Student: The target is an anti-anti-sigma factor from the Bacteroidota/Chlorobiota group.

Target sequence: MEFKTENIELNGQTFTSVILDDESPGLSKLSELKQIILEKLETGQKFIAIDLGSVSNMNSSGLGILISCLKSVKEFQGEFVLLNPCDKLRHIFQITKLDSVFNII

Starting minibinder: SEEREIIERLLPLEFKQVLEEAKEEGIEGEEDVERYVLKGFVELFKILVEFGFDVRDVFEVMEEFVKENFPDISEEEFEEFLEELERLI

Modelled complex:
């Protein structure tokens, strides 16, 4: 199981975008995502984006793992951005107040 | 704390989602639904702690949430739930 990545430009900064190509990602997929983010941070890639364009739902465990990813990126003094959430997922962020925690584009 | 507030907002979402899952699985009795939801909370606890949330915050928020939302829970079942959480510490 592997993640597609690409470089994108956000506000004049190059971000490594990791694409979460799963409609409803489970614990195993999100644990692998966390490990990949840690590897990128350890190699000096501190500007990390997660592309949520394929995601239609996420449970509390998944949100917790995304928060853990944010914490890790902040510890490396980087930036963490969530991209392209659908309306359903955006609503989940709103009711949990995570729209004030995450930088969502 | 900000992390405790995040946990406090994740539990109502977990409760809603696990209740929907229980209905999809055909689980119908109040006691059976209760056990299913509590099992979901144990799994959430395990994940949050594994991914760096403060153990005390997660434990306390879950304890308070269960007391508040499961008023008919037996003392034995509540203590068993807490013991399961403690084993993950």
């Amino acid at each position: 199981m592997e993640f597609k990545t690409e470089n994108i430009e956000l506000n004049g900064q190059t971000f490594t975008s990791v694409i979460l190509d799963d409609e409803s990602p489970g614990l195993s997929k999100l644990s692998e995502l966390k490990q990949i983010i840690l590897e990128k941070l350890e190699t000096g890639q501190k500007f990390i984006a997660i592309d949520l364009g394929s995601v239609s739902n996420m449970n509390s465990s998944g949100l917790g793992i995304l928060i853990s990813c944010l914490k890790s990126v902040k510890e490396f003094q980087g930036e963490f951005v969530l991209l392209n959430p659908c309306d359903k997922l955006r609503h989940i962020f709103q009711i949990t107040k995570l729209d004030s925690v995450f930088n969502i584009i | 704390s900000e992390e405790r507030e995040i946990i406090e907002r994740l539990l109502p979402l977990e409760f809603k989602q696990v209740l929907e899952e229980a209905k999809e699985e055909g689980i119908e009795g109040e006691e059976d639904v209760e056990r299913y939801v509590l099992k979901g909370f144990v799994e959430l606890f395990k994940i949050l702690v594994e991914f760096g949330f403060d153990v005390r915050d997660v434990f306390e928020v879950m304890e308070e949430f269960v007391k508040e939302n499961f008023p008919d829970i037996s003392e034995e079942e509540f203590e068993e739930f807490l013991e399961e959480l403690e084993r993950l510490i």

All structures here are predicted, and the outcomes are computed from them rather than measured.

What does L13Y/F53Y do for the binder?

Tutor: The modelled interaction gets much stronger. On the first helix, L13 touches only target T96. Y13 also reaches target N59, S60, L63, I92 and I95, and hydrogen-bonds to the M58 backbone. In a binder loop, Y53 keeps the contacts with target G64 and I67 and adds a hydrogen bond to the G64 backbone. Binder R9 also gains bonds to target S100 and the K97 backbone.

Tyrosine plausibly suits these sites by covering nonpolar surface while bonding to exposed backbone, though the credit cannot be divided. Both substitutions carry forward.

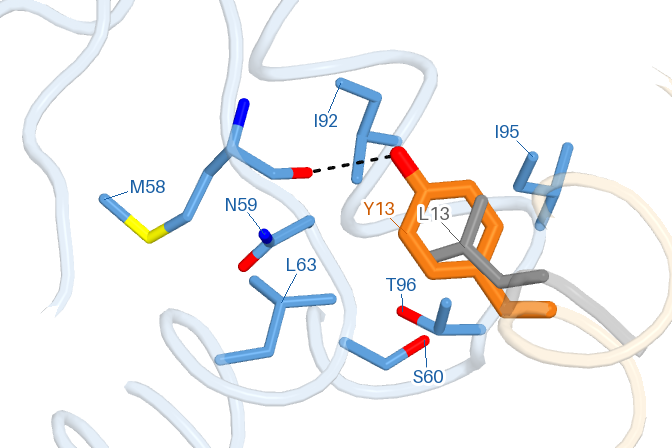
L13Y is shown with the old side chain gray, the new one orange, and target residues including M58, L63, I92 and T96 blue. Dashes in these pictures mark polar contacts in a single prediction; the text goes by what most predictions agree on, which may be fewer bonds.

Student: What about Y13F/Y53E?

Tutor: It scores far below the best design so far, and no reliable binding arrangement emerges. F13 lacks the hydroxyl that bonds to target M58, and E53 would put a charge beside nonpolar target I67. Either could be responsible.

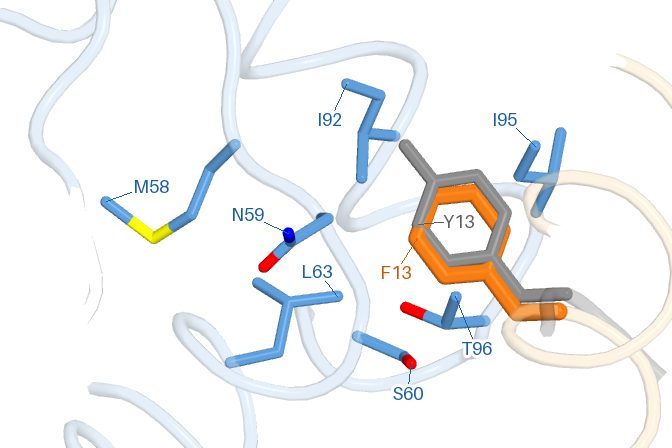
Y13F is shown near target M58, L63, I92 and T96.

Student: And Q17L/I47V?

Tutor: The modelled interaction gets stronger, so both are kept. L17 still touches target N59 but gives up glutamine's hydrogen bond to the S60 backbone. On the second helix, the smaller V47 meets target L27, S61 and I65 just as isoleucine does. These contacts do not explain the gain.

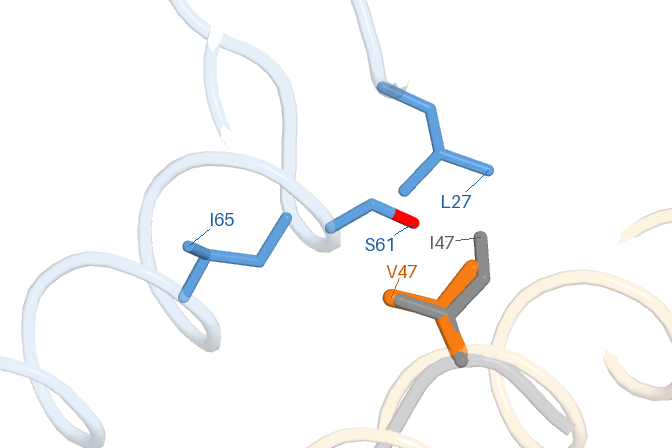
I47V is shown with target L27, S61 and I65.

Student: How does E3W/V47L fare?

Tutor: This variant scores below the best design so far. W3 rests against target K71 but cannot form the salt bridge that E3 makes. L47 keeps valine's partners, while binder R9, L44 and F51 lose some contact. The missing charge pair or the extra bulk may be the cost.

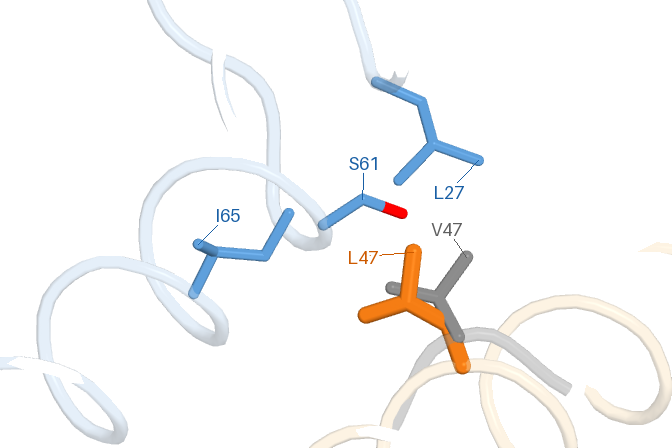
V47L appears beside target L27, S61 and I65.

Student: What happens with V47S/Y53F?

Tutor: The modelled interaction weakens. S47 hydrogen-bonds to target S61 but leaves the nonpolar L27 and I65, probably a poor exchange. F53 stays against target G64 and I67 without the backbone hydrogen bond, which may also contribute.

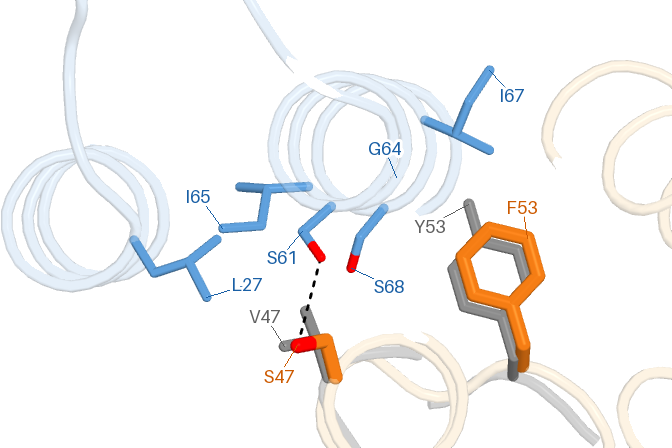
V47S/Y53F is shown with target L27, S61, G64, I65 and I67.

Student: And with F51Q/Y53L?

Tutor: It scores about level with the best design so far and is not adopted. Q51 gives up the ring's contacts with target L27 and S31, but keeps I65 and gains hydrogen bonds to K34. L53 loses the bond to target G64 and only grazes I67 and K71, while the backbone of binder G52 bonds to that K71. The new polar contacts may offset the lost ring contacts.

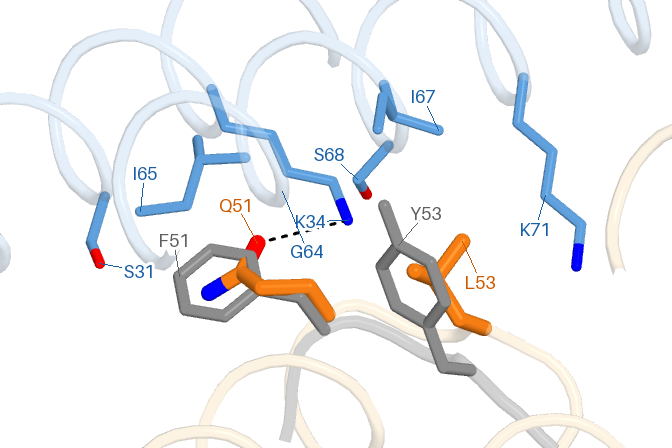
F51Q/Y53L is shown among target K34, I65, I67, S68 and K71.

Student: What does I6A/R9E do?

Tutor: The modelled interaction gets much weaker, and the binder sits differently. A6 loses target I67 and V101 and merely brushes I95. E9 leaves target T96, K97 and S100 for H91 and I95. Trimming a nonpolar side chain while reversing a charge seems to unseat the first helix.

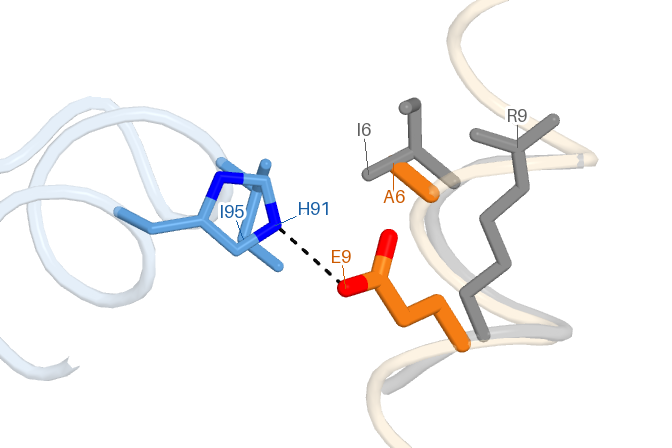
I6A/R9E is shown near target H91 and I95, with the old binder laid onto the new pose.

Student: How about Y13D/L17M?

Tutor: That scores far below the best design so far, with no dependable placement on the target. Aspartate would replace a broad ring with a short, charged group beside target L63, I92 and I95. That is a likely mismatch, although M17, replacing the leucine against target N59, may share the blame.

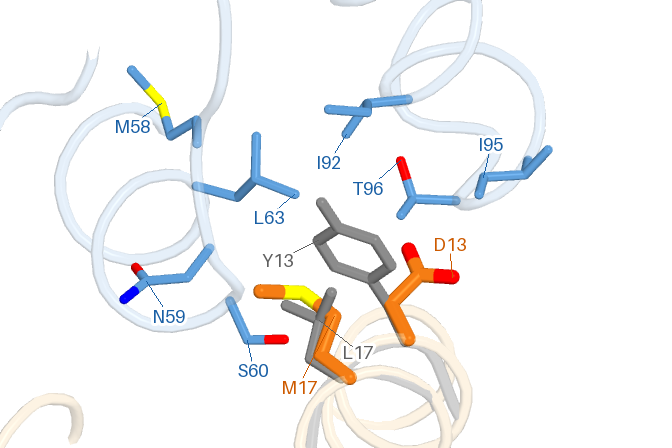
Y13D/L17M is laid onto the earlier pose, near target M58, N59, L63 and I95.

Student: What comes of R9L/L10S?

Tutor: A much weaker modelled interaction, and the binder's position becomes uncertain. Leucine cannot reproduce arginine's side-chain hydrogen bonds to target K97 and S100, and serine offers little to nonpolar target L63. Either loss could matter.

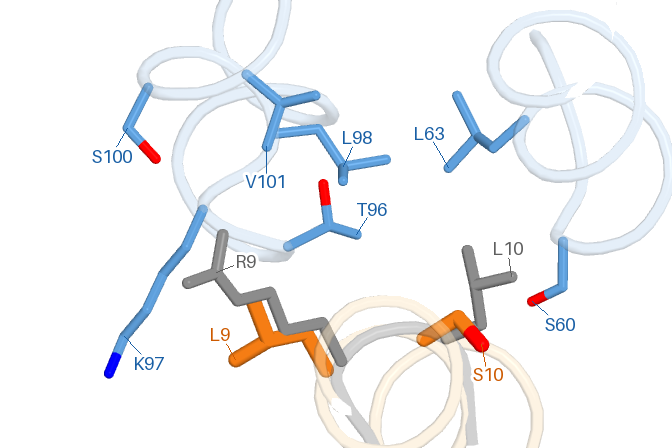
R9L/L10S is laid onto the earlier pose, beside target L63, T96, K97 and S100.

Student: What about E25K/F70L?

Tutor: This variant scores above the best design so far, and both substitutions carry forward. Binder position 25 is on the first helix and 70 is in a loop, and neither touches the target consistently before or after. An effect on the binder's charge or fold is possible, but the contacts give no explanation.

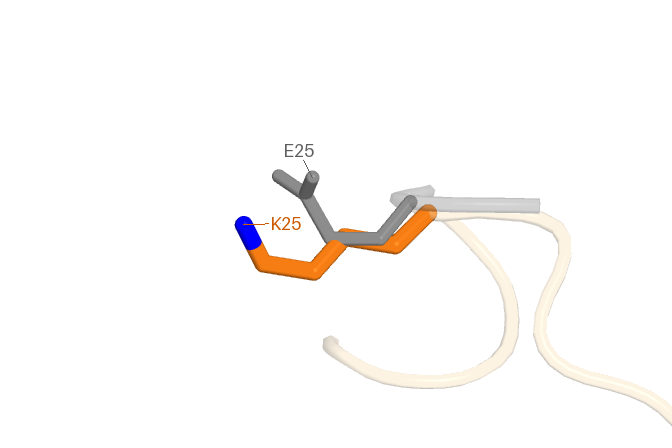
E25K is shown, with no target residue close enough to draw.

Student: And R9Y/F51L?

Tutor: The modelled interaction becomes much weaker. Y9 still lies against target T96 and K97 but lacks arginine's hydrogen bonds. L51 touches target I65 and S68, losing L27, S31, K34 and the hydrogen bond to S68. Both sites seem to give up contacts with little compensation.

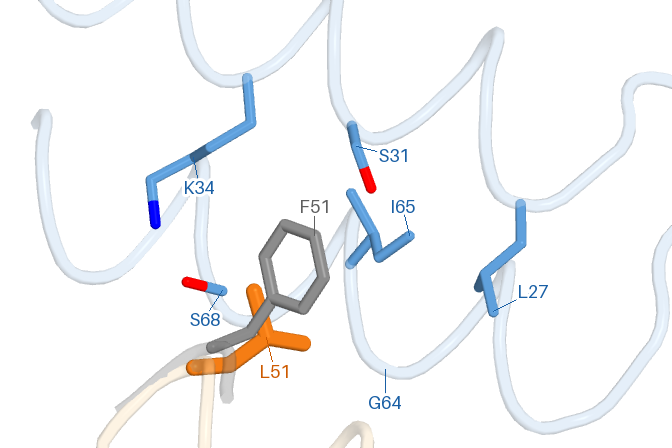
F51L is shown with target L27, S31, K34, I65 and S68.

Student: How does R9H/F51L compare?

Tutor: It too scores far below the best design so far. H9 keeps target T96 and K97 as neighbours without the hydrogen bonds, and L51 reaches only target G64 and I65. Since both variants contain F51L, the cost of replacing arginine cannot be separated out.

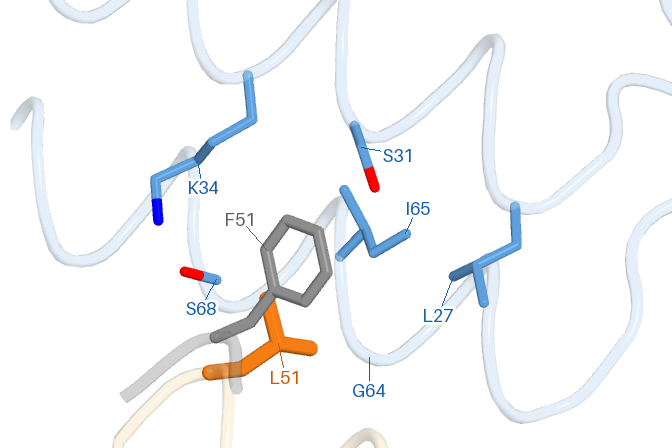
F51L appears among target L27, K34, G64 and I65.

Student: What does I6K/E14N give?

Tutor: The modelled interaction is much weaker, with no trustworthy docking position. K6 would bring a charge to the nonpolar patch at target I67 and V101, and the shorter N14 might miss glutamate's hydrogen bond to target S60. Both ideas are inferences from the earlier structure.

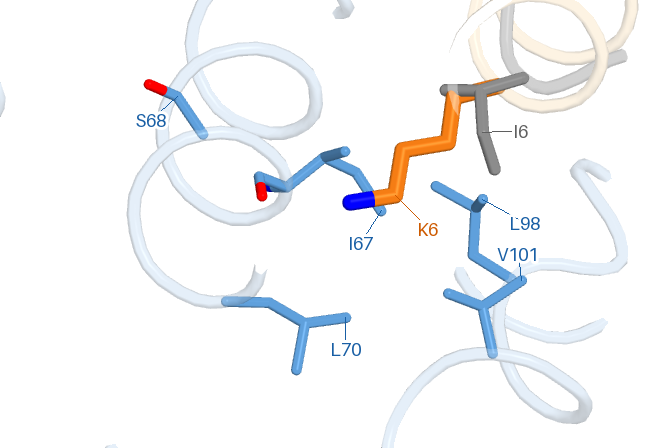
I6K is laid onto the earlier pose, near target I67, L98 and V101.

Student: And M62S/I73A?

Tutor: It scores below the best design so far. Binder positions 62, on the third helix, and 73, in a loop, make no lasting target contact in either form, so the interface offers no explanation. Shrinking these nonpolar side chains may loosen the binder's own fold.

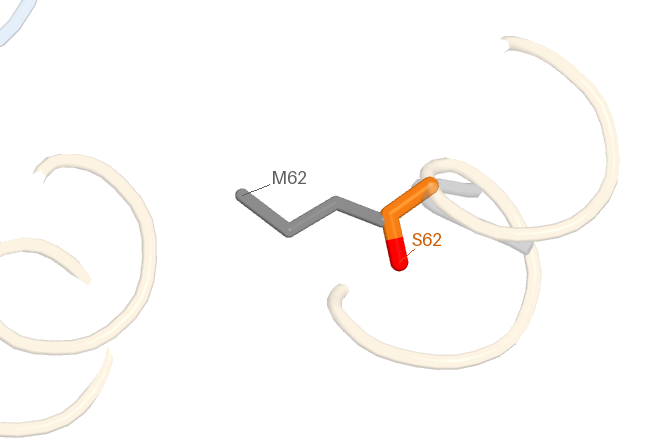
M62S is shown, with no target residue within drawing range.

Student: What happens with L48Y/F51Y?

Tutor: The modelled interaction weakens sharply. On the second helix, L48 skims target G64, whereas Y48 has no persistent partner. Y51 hydrogen-bonds to target S31 but loses L27 and the bond to S68, and binder V47 loses target I65. The added bulk may disturb how this helix sits.

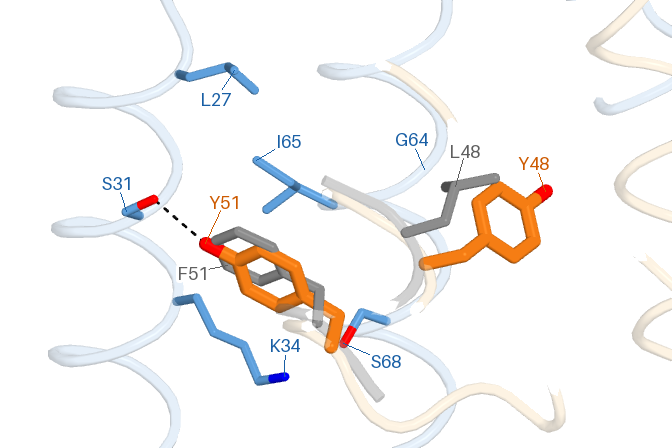
L48Y/F51Y is shown with target L27, S31, K34, G64 and I65.

Student: How does L10V/L44F do?

Tutor: It scores far below the best design so far. V10 touches target S60 instead of L63, while F44 keeps leucine's contacts with target S60 and S61. Valine may be too short for target L63, and it favors helices less, but crowding by the new ring is also possible.

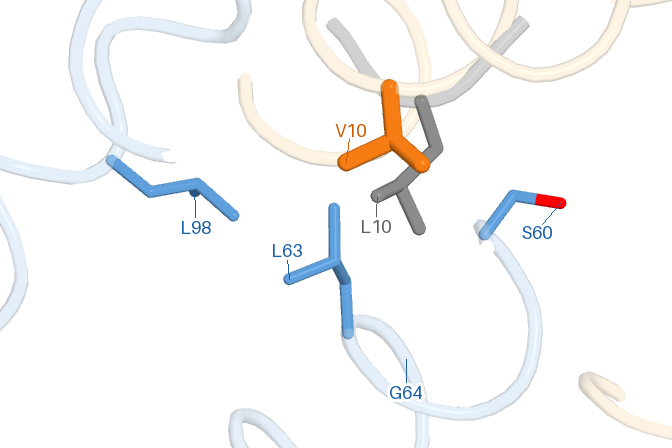
L10V is shown beside target S60, L63, G64 and L98.

Student: What about L48V/Y53N?

Tutor: The modelled interaction gets much weaker. Neither new side chain holds a contact with the target, so the ring's coverage of target G64 and I67 goes, along with its hydrogen bond. Leucine at 53 is tolerated alongside F51Q, but here no new hydrogen bonds appear, which may explain the difference.

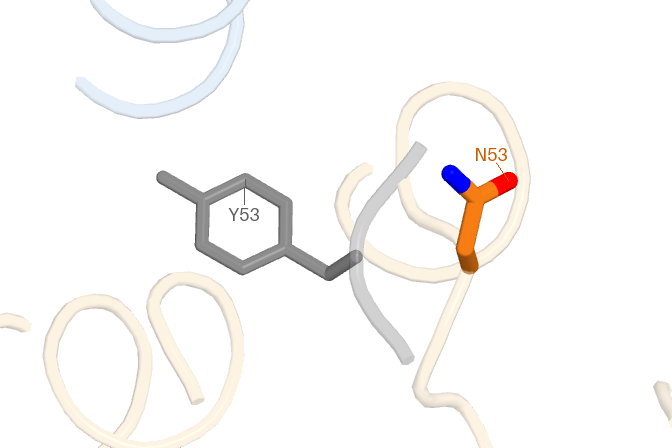
Y53N is shown with the old binder laid onto the new pose and no target residue close enough to draw.

Student: And V47P/Y53F?

Tutor: This one scores far below the best design so far. P47 retains target L27 and S61 but loses I65, and F53 again lacks the bond to target G64. Proline cannot donate a backbone hydrogen bond, so it may also distort the second helix.

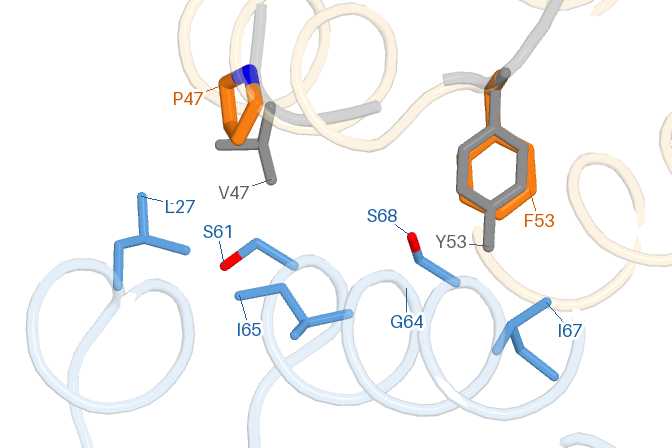
V47P/Y53F appears with target L27, S61, G64, I65 and I67.

Student: What does E14A/L17M do?

Tutor: It makes the modelled interaction much weaker. A14 bonds to target S60 only through its backbone, and M17 loses leucine's contact with target N59. Together they probably loosen the first helix's hold on this region.

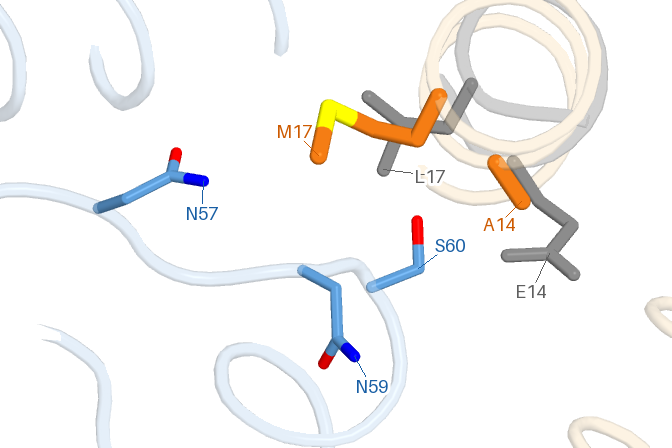
E14A/L17M is shown near target N57, N59 and S60.

Student: Which design is best overall?

Tutor: The one carrying L13Y/Q17L/E25K/I47V/F53Y/F70L. It scores far above the starting design, and its interface is predicted with confidence.

Final sequence: SEEREIIERLLPYEFKLVLEEAKEKGIEGEEDVERYVLKGFVELFKVLVEFGYDVRDVFEVMEEFVKENLPDISEEEFEEFLEELERLI

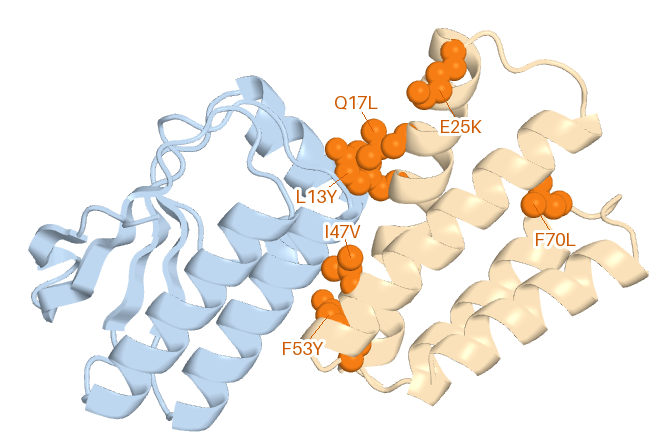
The whole final complex is shown with the target pale blue, the binder pale orange, and side chains that differ from the start as orange spheres.

Student: What does this target want from a binder?

Tutor: The substitutions come in pairs, so preferences at single positions are inferences. On the binder's first helix, the predictions favor tyrosine at 13, spanning target L63, I92, I95 and T96 and bonding to the M58 backbone. Around it they favor nonpolar I6, L10 and L17, with E3 pairing with target K71, R9 bonding to target K97 and S100, and E14 to target S60.

On the second helix and the following loop, they favor L44, a compact nonpolar V47 against target L27 and I65, and the rings of F51 and Y53, although Q51 with L53 does about as well. Away from the interface, binder K25 and L70 together are favored for unclear reasons.

The predictions argue against charges facing the nonpolar patches, proline in the second helix, extra bulk along it, and shortening contact residues without gaining something in return.